# A nanobody against an Actinomycetes HTH araC/xylS-type domain-containing protein

Target sequence: MQLAFRRHLDLTPMAYLRQVRLGRAHEDLLAGGGPVTSVAHRWGYAHAGRFAVDYRRAYGVPPSETLRKNT

Starting nanobody, numbered sequentially along the chain: QVQLVESGGGLVQAGGSLRLSCAASGSISSIAFRGWYRQAPGKQRELVATIYSDGGTNYADSVKGRFTISRDNAKNTVYLQMNSLKPEDTAVYYCRHVLRRGGGYLSYWGQGTQVTVSS

Predicted complex (target, then binder):
Amino acid sequence: MQLAFRRHLDLTPMAYLRQVRLGRAHEDLLAGGGPVTSVAHRWGYAHAGRFAVDYRRAYGVPPSETLRKNT
Amino acid sequence: QVQLVESGGGLVQAGGSLRLSCAASGSISSIAFRGWYRQAPGKQRELVATIYSDGGTNYADSVKGRFTISRDNAKNTVYLQMNSLKPEDTAVYYCRHVLRRGGGYLSYWGQGTQVTVSS
Repeated sequence: MQLAFRRHLDLTPMAYLRQVRLGRAHEDLLAGGGPVTSVAHRWGYAHAGRFAVDYRRAYGVPPSETLRKNT
Repeated sequence: QVQLVESGGGLVQAGGSLRLSCAASGSISSIAFRGWYRQAPGKQRELVATIYSDGGTNYADSVKGRFTISRDNAKNTVYLQMNSLKPEDTAVYYCRHVLRRGGGYLSYWGQGTQVTVSS
């Protein structure tokens, strides 16, 4: 059987890449690197709104809050 | 426990250069990023430069092309080379280390070193 079991159960390759990119964006915001729109664009989001939705889902707070608390 | 000691600050003429050092002591593992921040009188502390665990860097727009963050991991030291200094760079400069611990992050700050740029 040529299919290997994926290490990332329930994740497509694109979903995994998104998760990795969100992790990188999270650390940028923790460092105080903003504005939020620049962080979103750096990690492949054309629109800050979609970034904010994905970020809040992953981290429980809006990206602006992570940035504010770490500056 | 981690202790950070900055050095290299001082008085310098506009157009001059300084190199700040931040030596870390104690248990340094699982570094997420290290950085330099500055705070001028009456202003909020702002990010100047970040170096991430993979060696990537990021800079505030006001210092791009003039300042360079670098590291020497063997010495547990991070540097900020500051060239073409301007009076508006006058501030107390702080180094920060952020470590990944227990699924979260722990942040450590140095005591700060004064940089004064005269015109």

Every structure here is a computed model and every binding outcome a prediction drawn from it, not a measurement.

## The surface around the target's Glu27 and Leu30

Q: The starting nanobody is the first baseline, the design against which swaps are compared. Its CDR3 residue Arg96 hydrogen-bonds to the target's Asn70 and Leu30 backbone. What does R96N do?

A: The design ranks far lower, and the model cannot place it reliably on the target. Asparagine can still donate hydrogen bonds, but it may lack the necessary reach or charge.

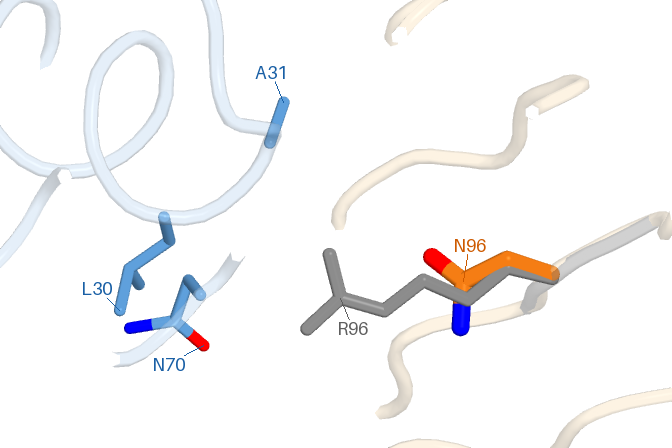
R96N overlaid on the baseline pose near Leu30, Ala31 and Asn70, with the old side chain gray, the new one orange and the target's residues blue. In every panel, a dashed line is a polar contact in that particular model; a bond that most other predictions lack is treated as absent in the text.

Q: The binder's Tyr105, also in CDR3, lies against the target's His26, Glu27 and Leu30 and hydrogen-bonds to Glu27. How does R96N+Y105K compare?

A: It comes out far behind in the prediction, with no dependable pose. R96N does that alone, so little can be said about the lysine.

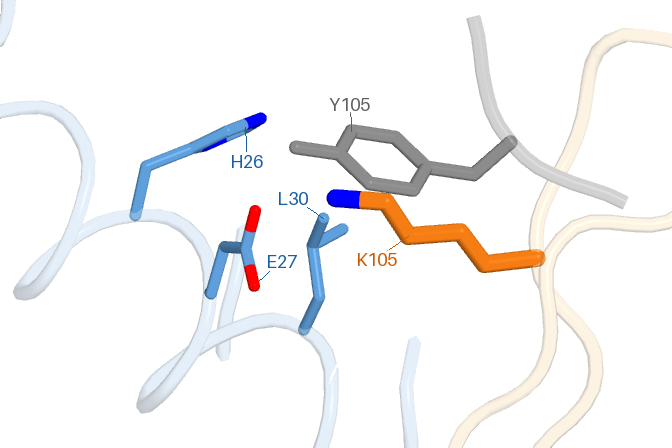
The Y105K swap beside the target's His26, Glu27 and Leu30.

Q: What if Y105R alone replaces the ring that touches those three target residues?

A: The modelled interaction gets weaker. Arg105 forms a salt bridge with the target's Glu27 and still touches Leu30, while the binder's Tyr52 picks up the target's Arg24. Contact with His26 is gone, which suggests that a charge pair does not make up for the ring's broad surface.

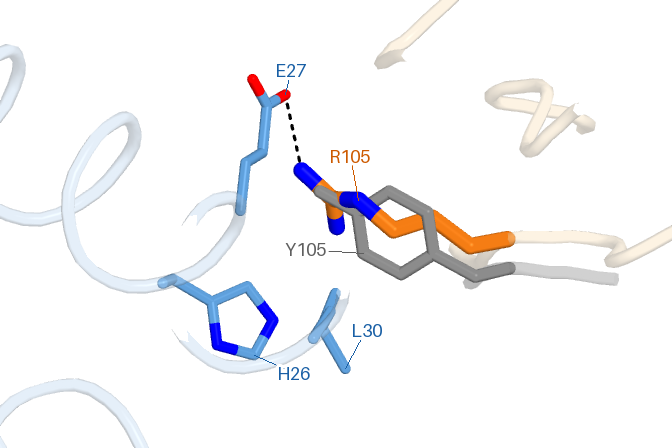
Y105R with the target's His26, Glu27 and Leu30.

Q: In CDR2, the binder's Tyr52 rests on the target's Asp28 and hydrogen-bonds to it. What happens when both tyrosines change in Y52Q+Y105L?

A: This design ranks far lower and has no trustworthy placement. Two rings and their hydroxyl groups disappear together, so neither swap can be singled out.

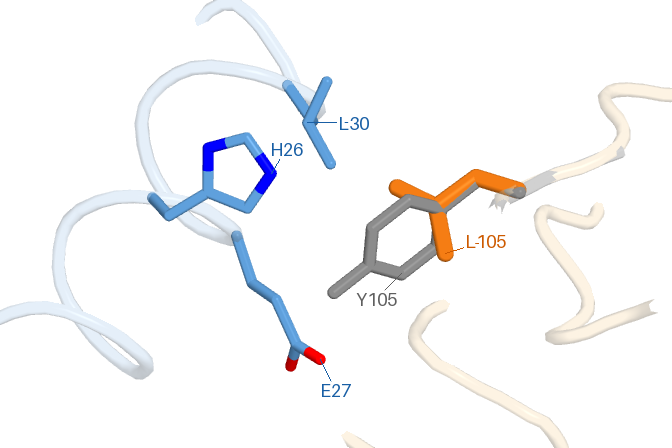
Y105L overlaid on the baseline pose near His26, Glu27 and Leu30.

Q: R96L puts a hydrophobic side chain where the binder's arginine bonds to the target's Leu30 backbone and Asn70. How does it fare?

A: It falls far behind in the prediction, and its position on the target is uncertain. Leucine, like asparagine, is shorter than arginine and uncharged, so length or charge may be what matters.

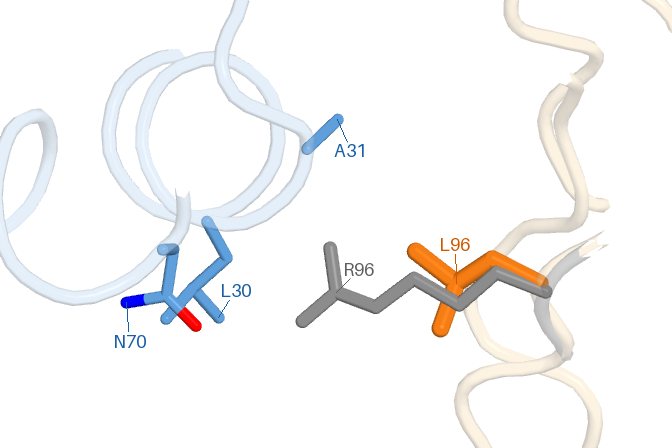
R96L overlaid on the baseline pose near Leu30, Ala31 and Asn70.

Q: Y105Q offers a neutral polar side chain in place of the ring on the target's His26, Glu27 and Leu30. What is the result?

A: The design ranks lower. Of those partners, Gln105 keeps only Leu30. Elsewhere the binder's Leu47 meets the target's Ala31 and its Tyr52 meets Arg24, but these gains apparently do not offset losing the ring.

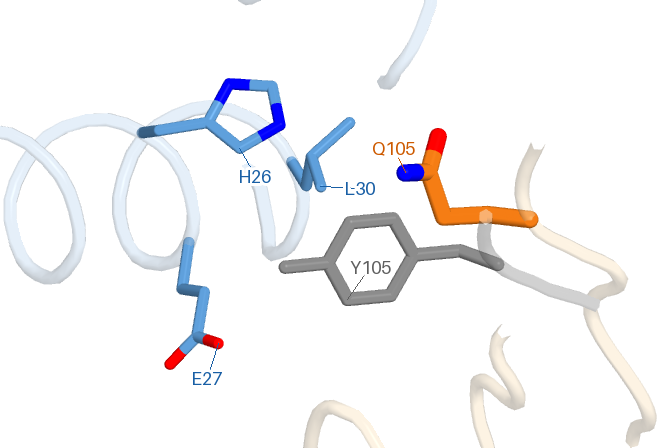
Y105Q beside the target's His26, Glu27 and Leu30.

Q: The binder's Phe33, in CDR1, covers the target's Glu27, Leu30 and Ala31. How does F33W+R96F do, enlarging that ring and replacing the hydrogen-bonding arginine with another?

A: The modelled interaction gets much weaker, and no convincing pose emerges. That fits the other losses of Arg96, although crowding by tryptophan could contribute. The starting nanobody remains the baseline.

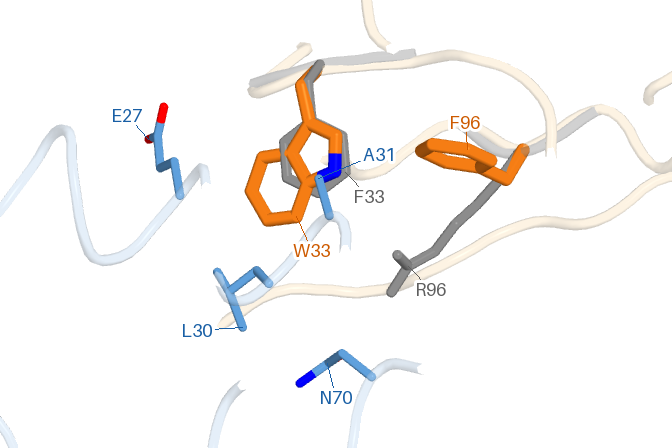
F33W+R96F overlaid on the baseline pose near Glu27, Leu30, Ala31 and Asn70.

## The target's Arg24 and Trp43, and the surrounding binder loops

Q: The binder's Asp54, in CDR2, only grazes the target's Arg24. What does D54Y do?

A: It comes out ahead in the prediction and becomes the baseline. Tyr54 lies against the target's Arg24 and Trp43. Rings pair well with both arginine and tryptophan, so the added contact probably explains the gain.

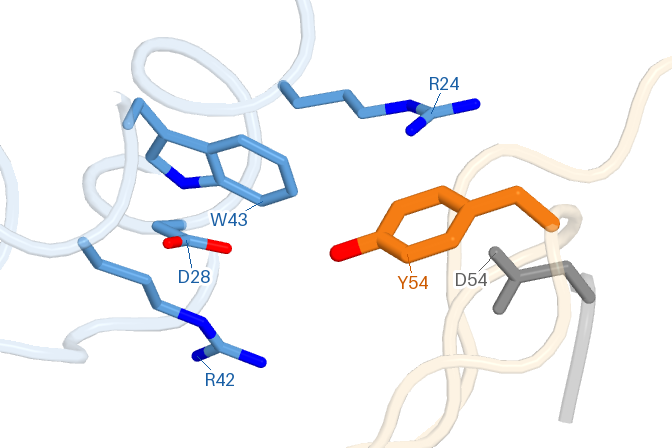
D54Y near the target's Arg24, Asp28, Arg42 and Trp43.

Q: Y54D+G56S removes that ring from the target's Arg24 and Trp43 and changes a CDR2 glycine that has no lasting target contact. Where does it rank?

A: It ranks lower. Asp54 makes a salt bridge with the target's Arg24 but misses Trp43, and Ser56 finds no steady partner. The lost packing is a plausible cause, though the serine's effect cannot be separated from it.

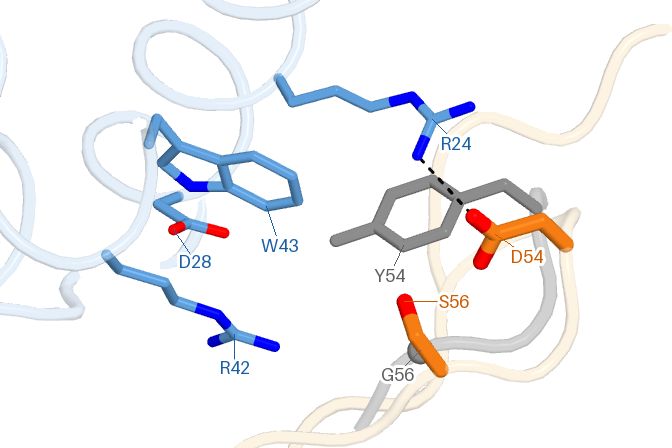
Y54D+G56S with the target's Arg24, Asp28, Arg42 and Trp43.

Q: The binder's Val98, in CDR3, has no consistent contact with the target. What follows from adding one carbon with V98I?

A: The modelled interaction gets weaker. Ile98 makes no consistent contact either, so the contacts do not explain the drop.

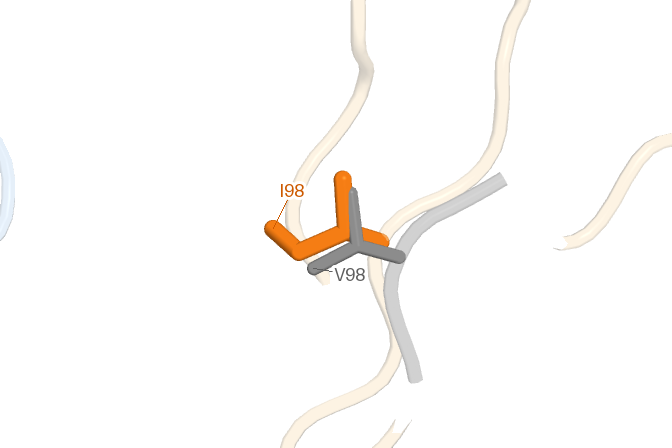
V98I, with no target residue close enough to be drawn.

Q: The binder's Ala32, in CDR1, just brushes the target's Glu27, while its Tyr54 rests on Arg24 and Trp43. How does A32Y+Y54R compare?

A: It ranks far lower, without a reliable pose. A tyrosine may not fit at position 32, and the target's Arg24 may repel an arginine at 54, but neither swap is tested alone.

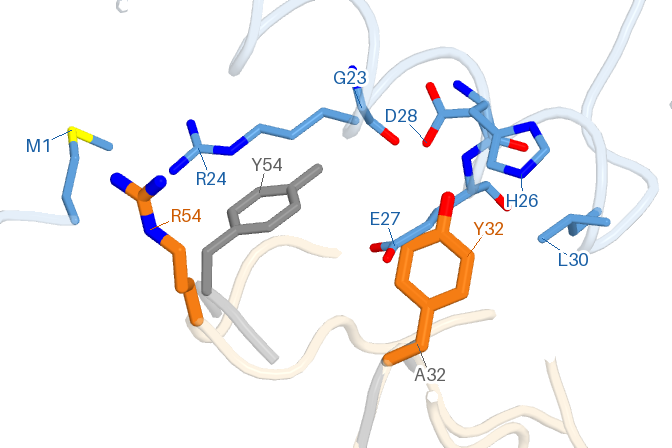
A32Y+Y54R overlaid on the baseline pose, with target residues including Arg24, His26, Glu27 and Asp28.

Q: F33P+Y105G replaces two binder rings that both touch the target's Glu27 and Leu30. What happens?

A: The design comes out far behind in the prediction, and the pose shifts. Pro33 keeps the phenylalanine's partners, but Gly105 hardly reaches the target's Leu30 and Asn70. The binder's Tyr37 loses its hydrogen bond to the target's Ala31 backbone, and its Tyr52 loses the one to Asp28. New contacts, from the binder's Ser53 to Glu27 and Tyr52 to Ala31, seem not to compensate. Either swap could be responsible.

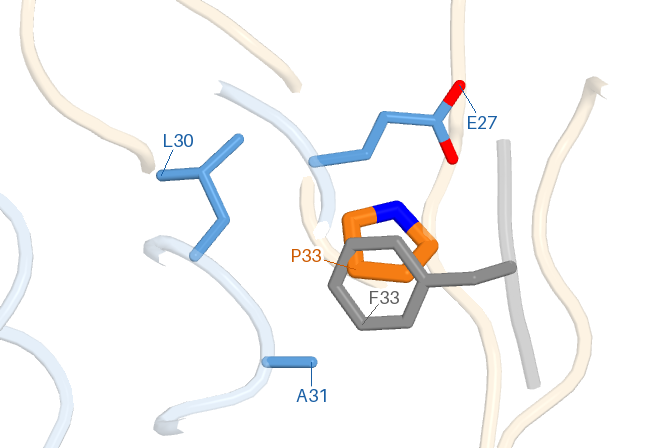
F33P beside the target's Glu27, Leu30 and Ala31.

Q: Y54F removes only the hydroxyl from the binder ring that touches the target's Arg24 and Trp43. What is the effect?

A: The design ranks lower, so the baseline keeps Tyr54. Phe54 stays on the target's Arg24 but loses Trp43, suggesting that the hydroxyl extends or orients the ring enough to reach both.

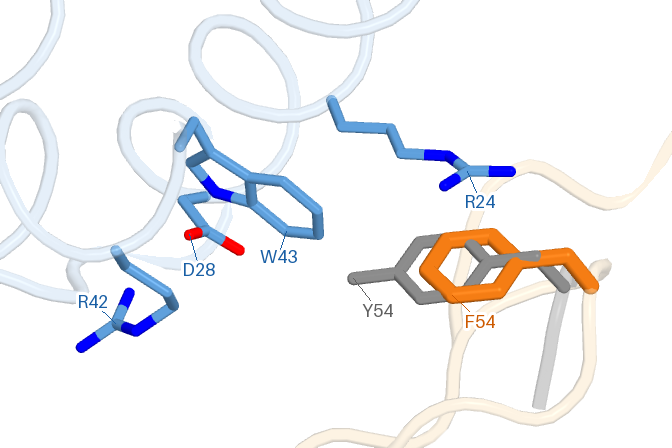
Y54F near the target's Arg24, Asp28, Arg42 and Trp43.

## CDR2 and CDR3 along the target's helix

Q: The binder's Ile51, in CDR2, makes no steady target contact. How does I51L+Y54D fare, changing it while taking the ring off the target's Arg24 and Trp43?

A: The modelled interaction gets stronger, and this design becomes the baseline. Leu51 has no steady contact either, but the pose shifts. The binder's Asp54 now lies against the target's Arg24 and forms a salt bridge with it. The binder's Tyr52 gains Arg24 and Trp43, and its Ser53 backbone hydrogen-bonds to Glu27, while its Tyr105 lets go of Glu27.

Because Y54D restores the original residue, this design differs from the start only by I51L. The leucine probably acts indirectly, by changing how CDR2 sits.

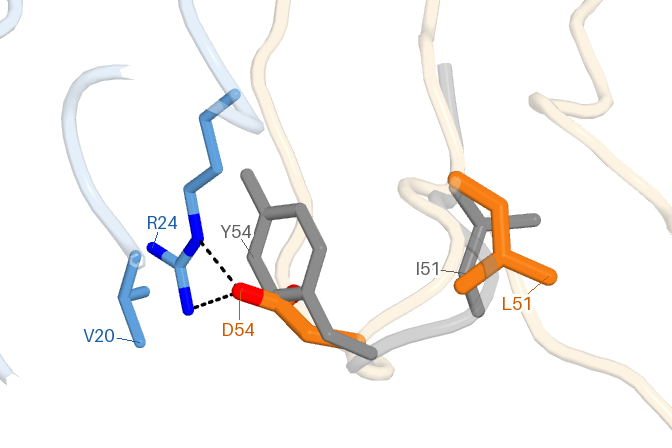
I51L+Y54D near the target's Val20 and Arg24, with the earlier binder overlaid on the new pose.

Q: In this pose the binder's Arg96 hydrogen-bonds to the target's Leu30 backbone but no longer to Asn70. What does R96N do here?

A: It ranks far lower, again with no dependable placement. The preference for arginine therefore seems not to rest on the bond to Asn70.

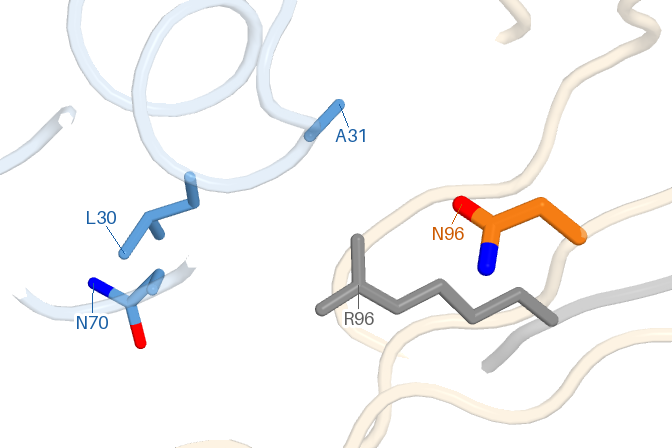
R96N with the target's Leu30, Ala31 and Asn70.

Q: The binder's Val98 still has no lasting target contact. How does V98I compare on the baseline carrying Leu51?

A: It comes out ahead in the prediction and is carried forward. Ile98 now reaches the target's Leu30, a good hydrophobic match that the shifted pose probably allows. Meanwhile the binder's Phe33 leaves Leu30, and its Arg96 loses the bond to that residue's backbone. That bond is apparently dispensable, so Arg96 may matter through its charge or by supporting the loop.

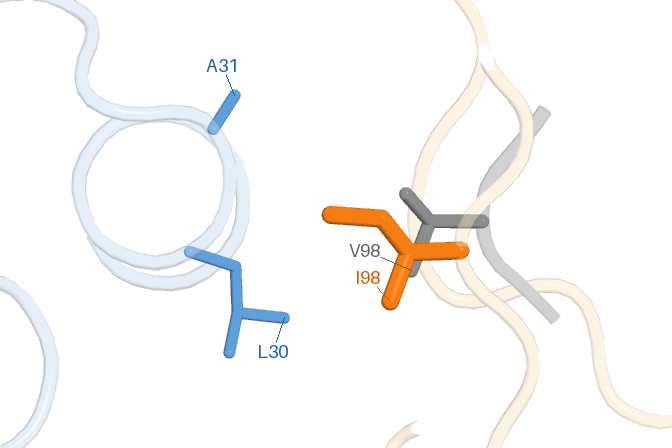
V98I beside the target's Leu30 and Ala31.

Q: The binder's Ser53 hydrogen-bonds to the target's Glu27 through both backbone and side chain, and its Asp54 pairs with Arg24. What does lengthening both with S53N+D54E do?

A: The modelled interaction gets weaker. Asn53 touches the target's Glu27 and keeps the backbone bond, but loses the side-chain one. Glu54 gives up the salt bridge and only skims the target's Tyr16 and Val20. The shorter residues seem better spaced for their partners, though the two effects cannot be separated.

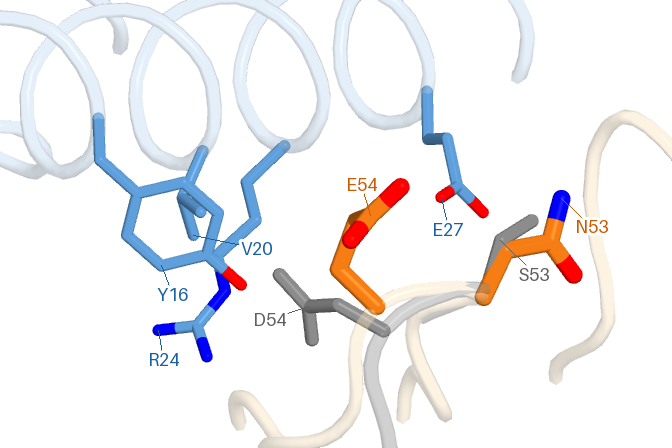
S53N+D54E near the target's Tyr16, Val20, Arg24 and Glu27.

Q: The binder's Tyr52 now touches the target's Arg24, Glu27, Asp28 and Trp43 and hydrogen-bonds to Asp28. How does Y52L do?

A: It ranks far lower. Leu52 keeps three partners but loses Asp28 entirely, and the binder's Phe33 comes off Glu27. The binder's Arg100 gains a salt bridge with Glu27 and its Tyr105 settles against His26, without rescuing the design. The tyrosine's reach and hydroxyl probably make the difference.

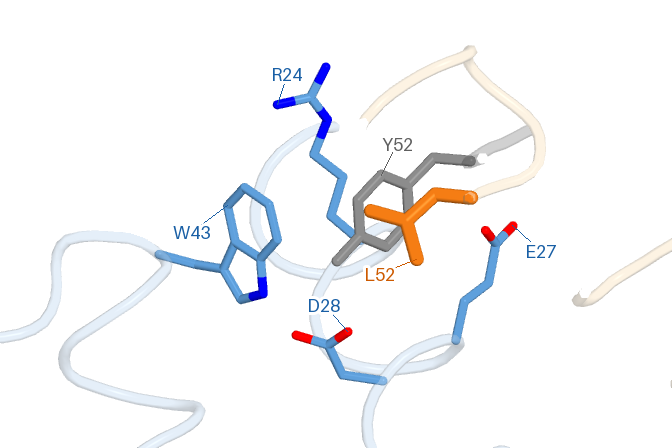
Y52L with the target's Arg24, Glu27, Asp28 and Trp43.

## What this target wants from a binder

The best design carries I51L+V98I. It ranks far higher than the start, and its interface is modelled with confidence.

Final sequence: QVQLVESGGGLVQAGGSLRLSCAASGSISSIAFRGWYRQAPGKQRELVATLYSDGGTNYADSVKGRFTISRDNAKNTVYLQMNSLKPEDTAVYYCRHILRRGGGYLSYWGQGTQVTVSS

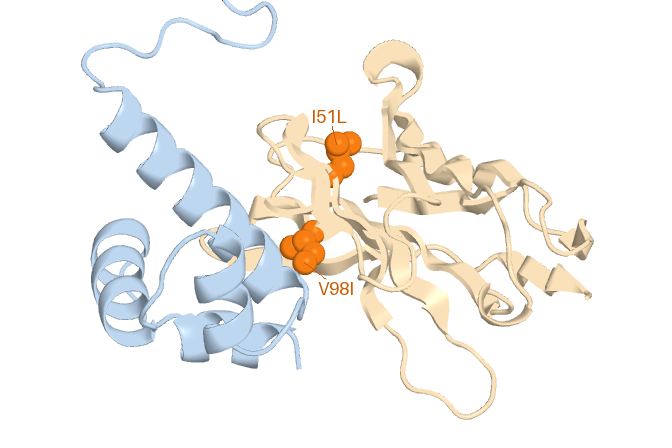
The final complex, with the target pale blue, the binder pale orange and the side chains changed by I51L+V98I as orange spheres.

The predictions favor a binder that follows the target's helix from Arg24 to Ala31 and also reaches Trp43. In CDR2, they favor tyrosine at binder position 52, spanning the target's Arg24, Glu27, Asp28 and Trp43 and hydrogen-bonding to Asp28. Short polar residues suit the next two positions, with Ser53 bonding to the target's Glu27 and Asp54 pairing with Arg24. Leucine at 51 appears to set up this arrangement. With isoleucine there, tyrosine is preferred at 54.

Further along the helix, the predictions favor hydrophobic and aromatic side chains. The binder's Ile98 and Tyr105 cover the target's Leu30, and Tyr105 also hydrogen-bonds to His26, although Ile98 helps only in the design carrying Leu51. The binder's Phe33 rests on Glu27 and Ala31, and its framework Tyr37 bonds to the Ala31 backbone, but neither is tested alone.

The predictions argue against replacing the binder's Arg96, even though it has no steady target contact in the final model. They also disfavor giving up the tyrosines at 52 and 105, even when a new salt bridge appears, and lengthening positions 53 and 54 together.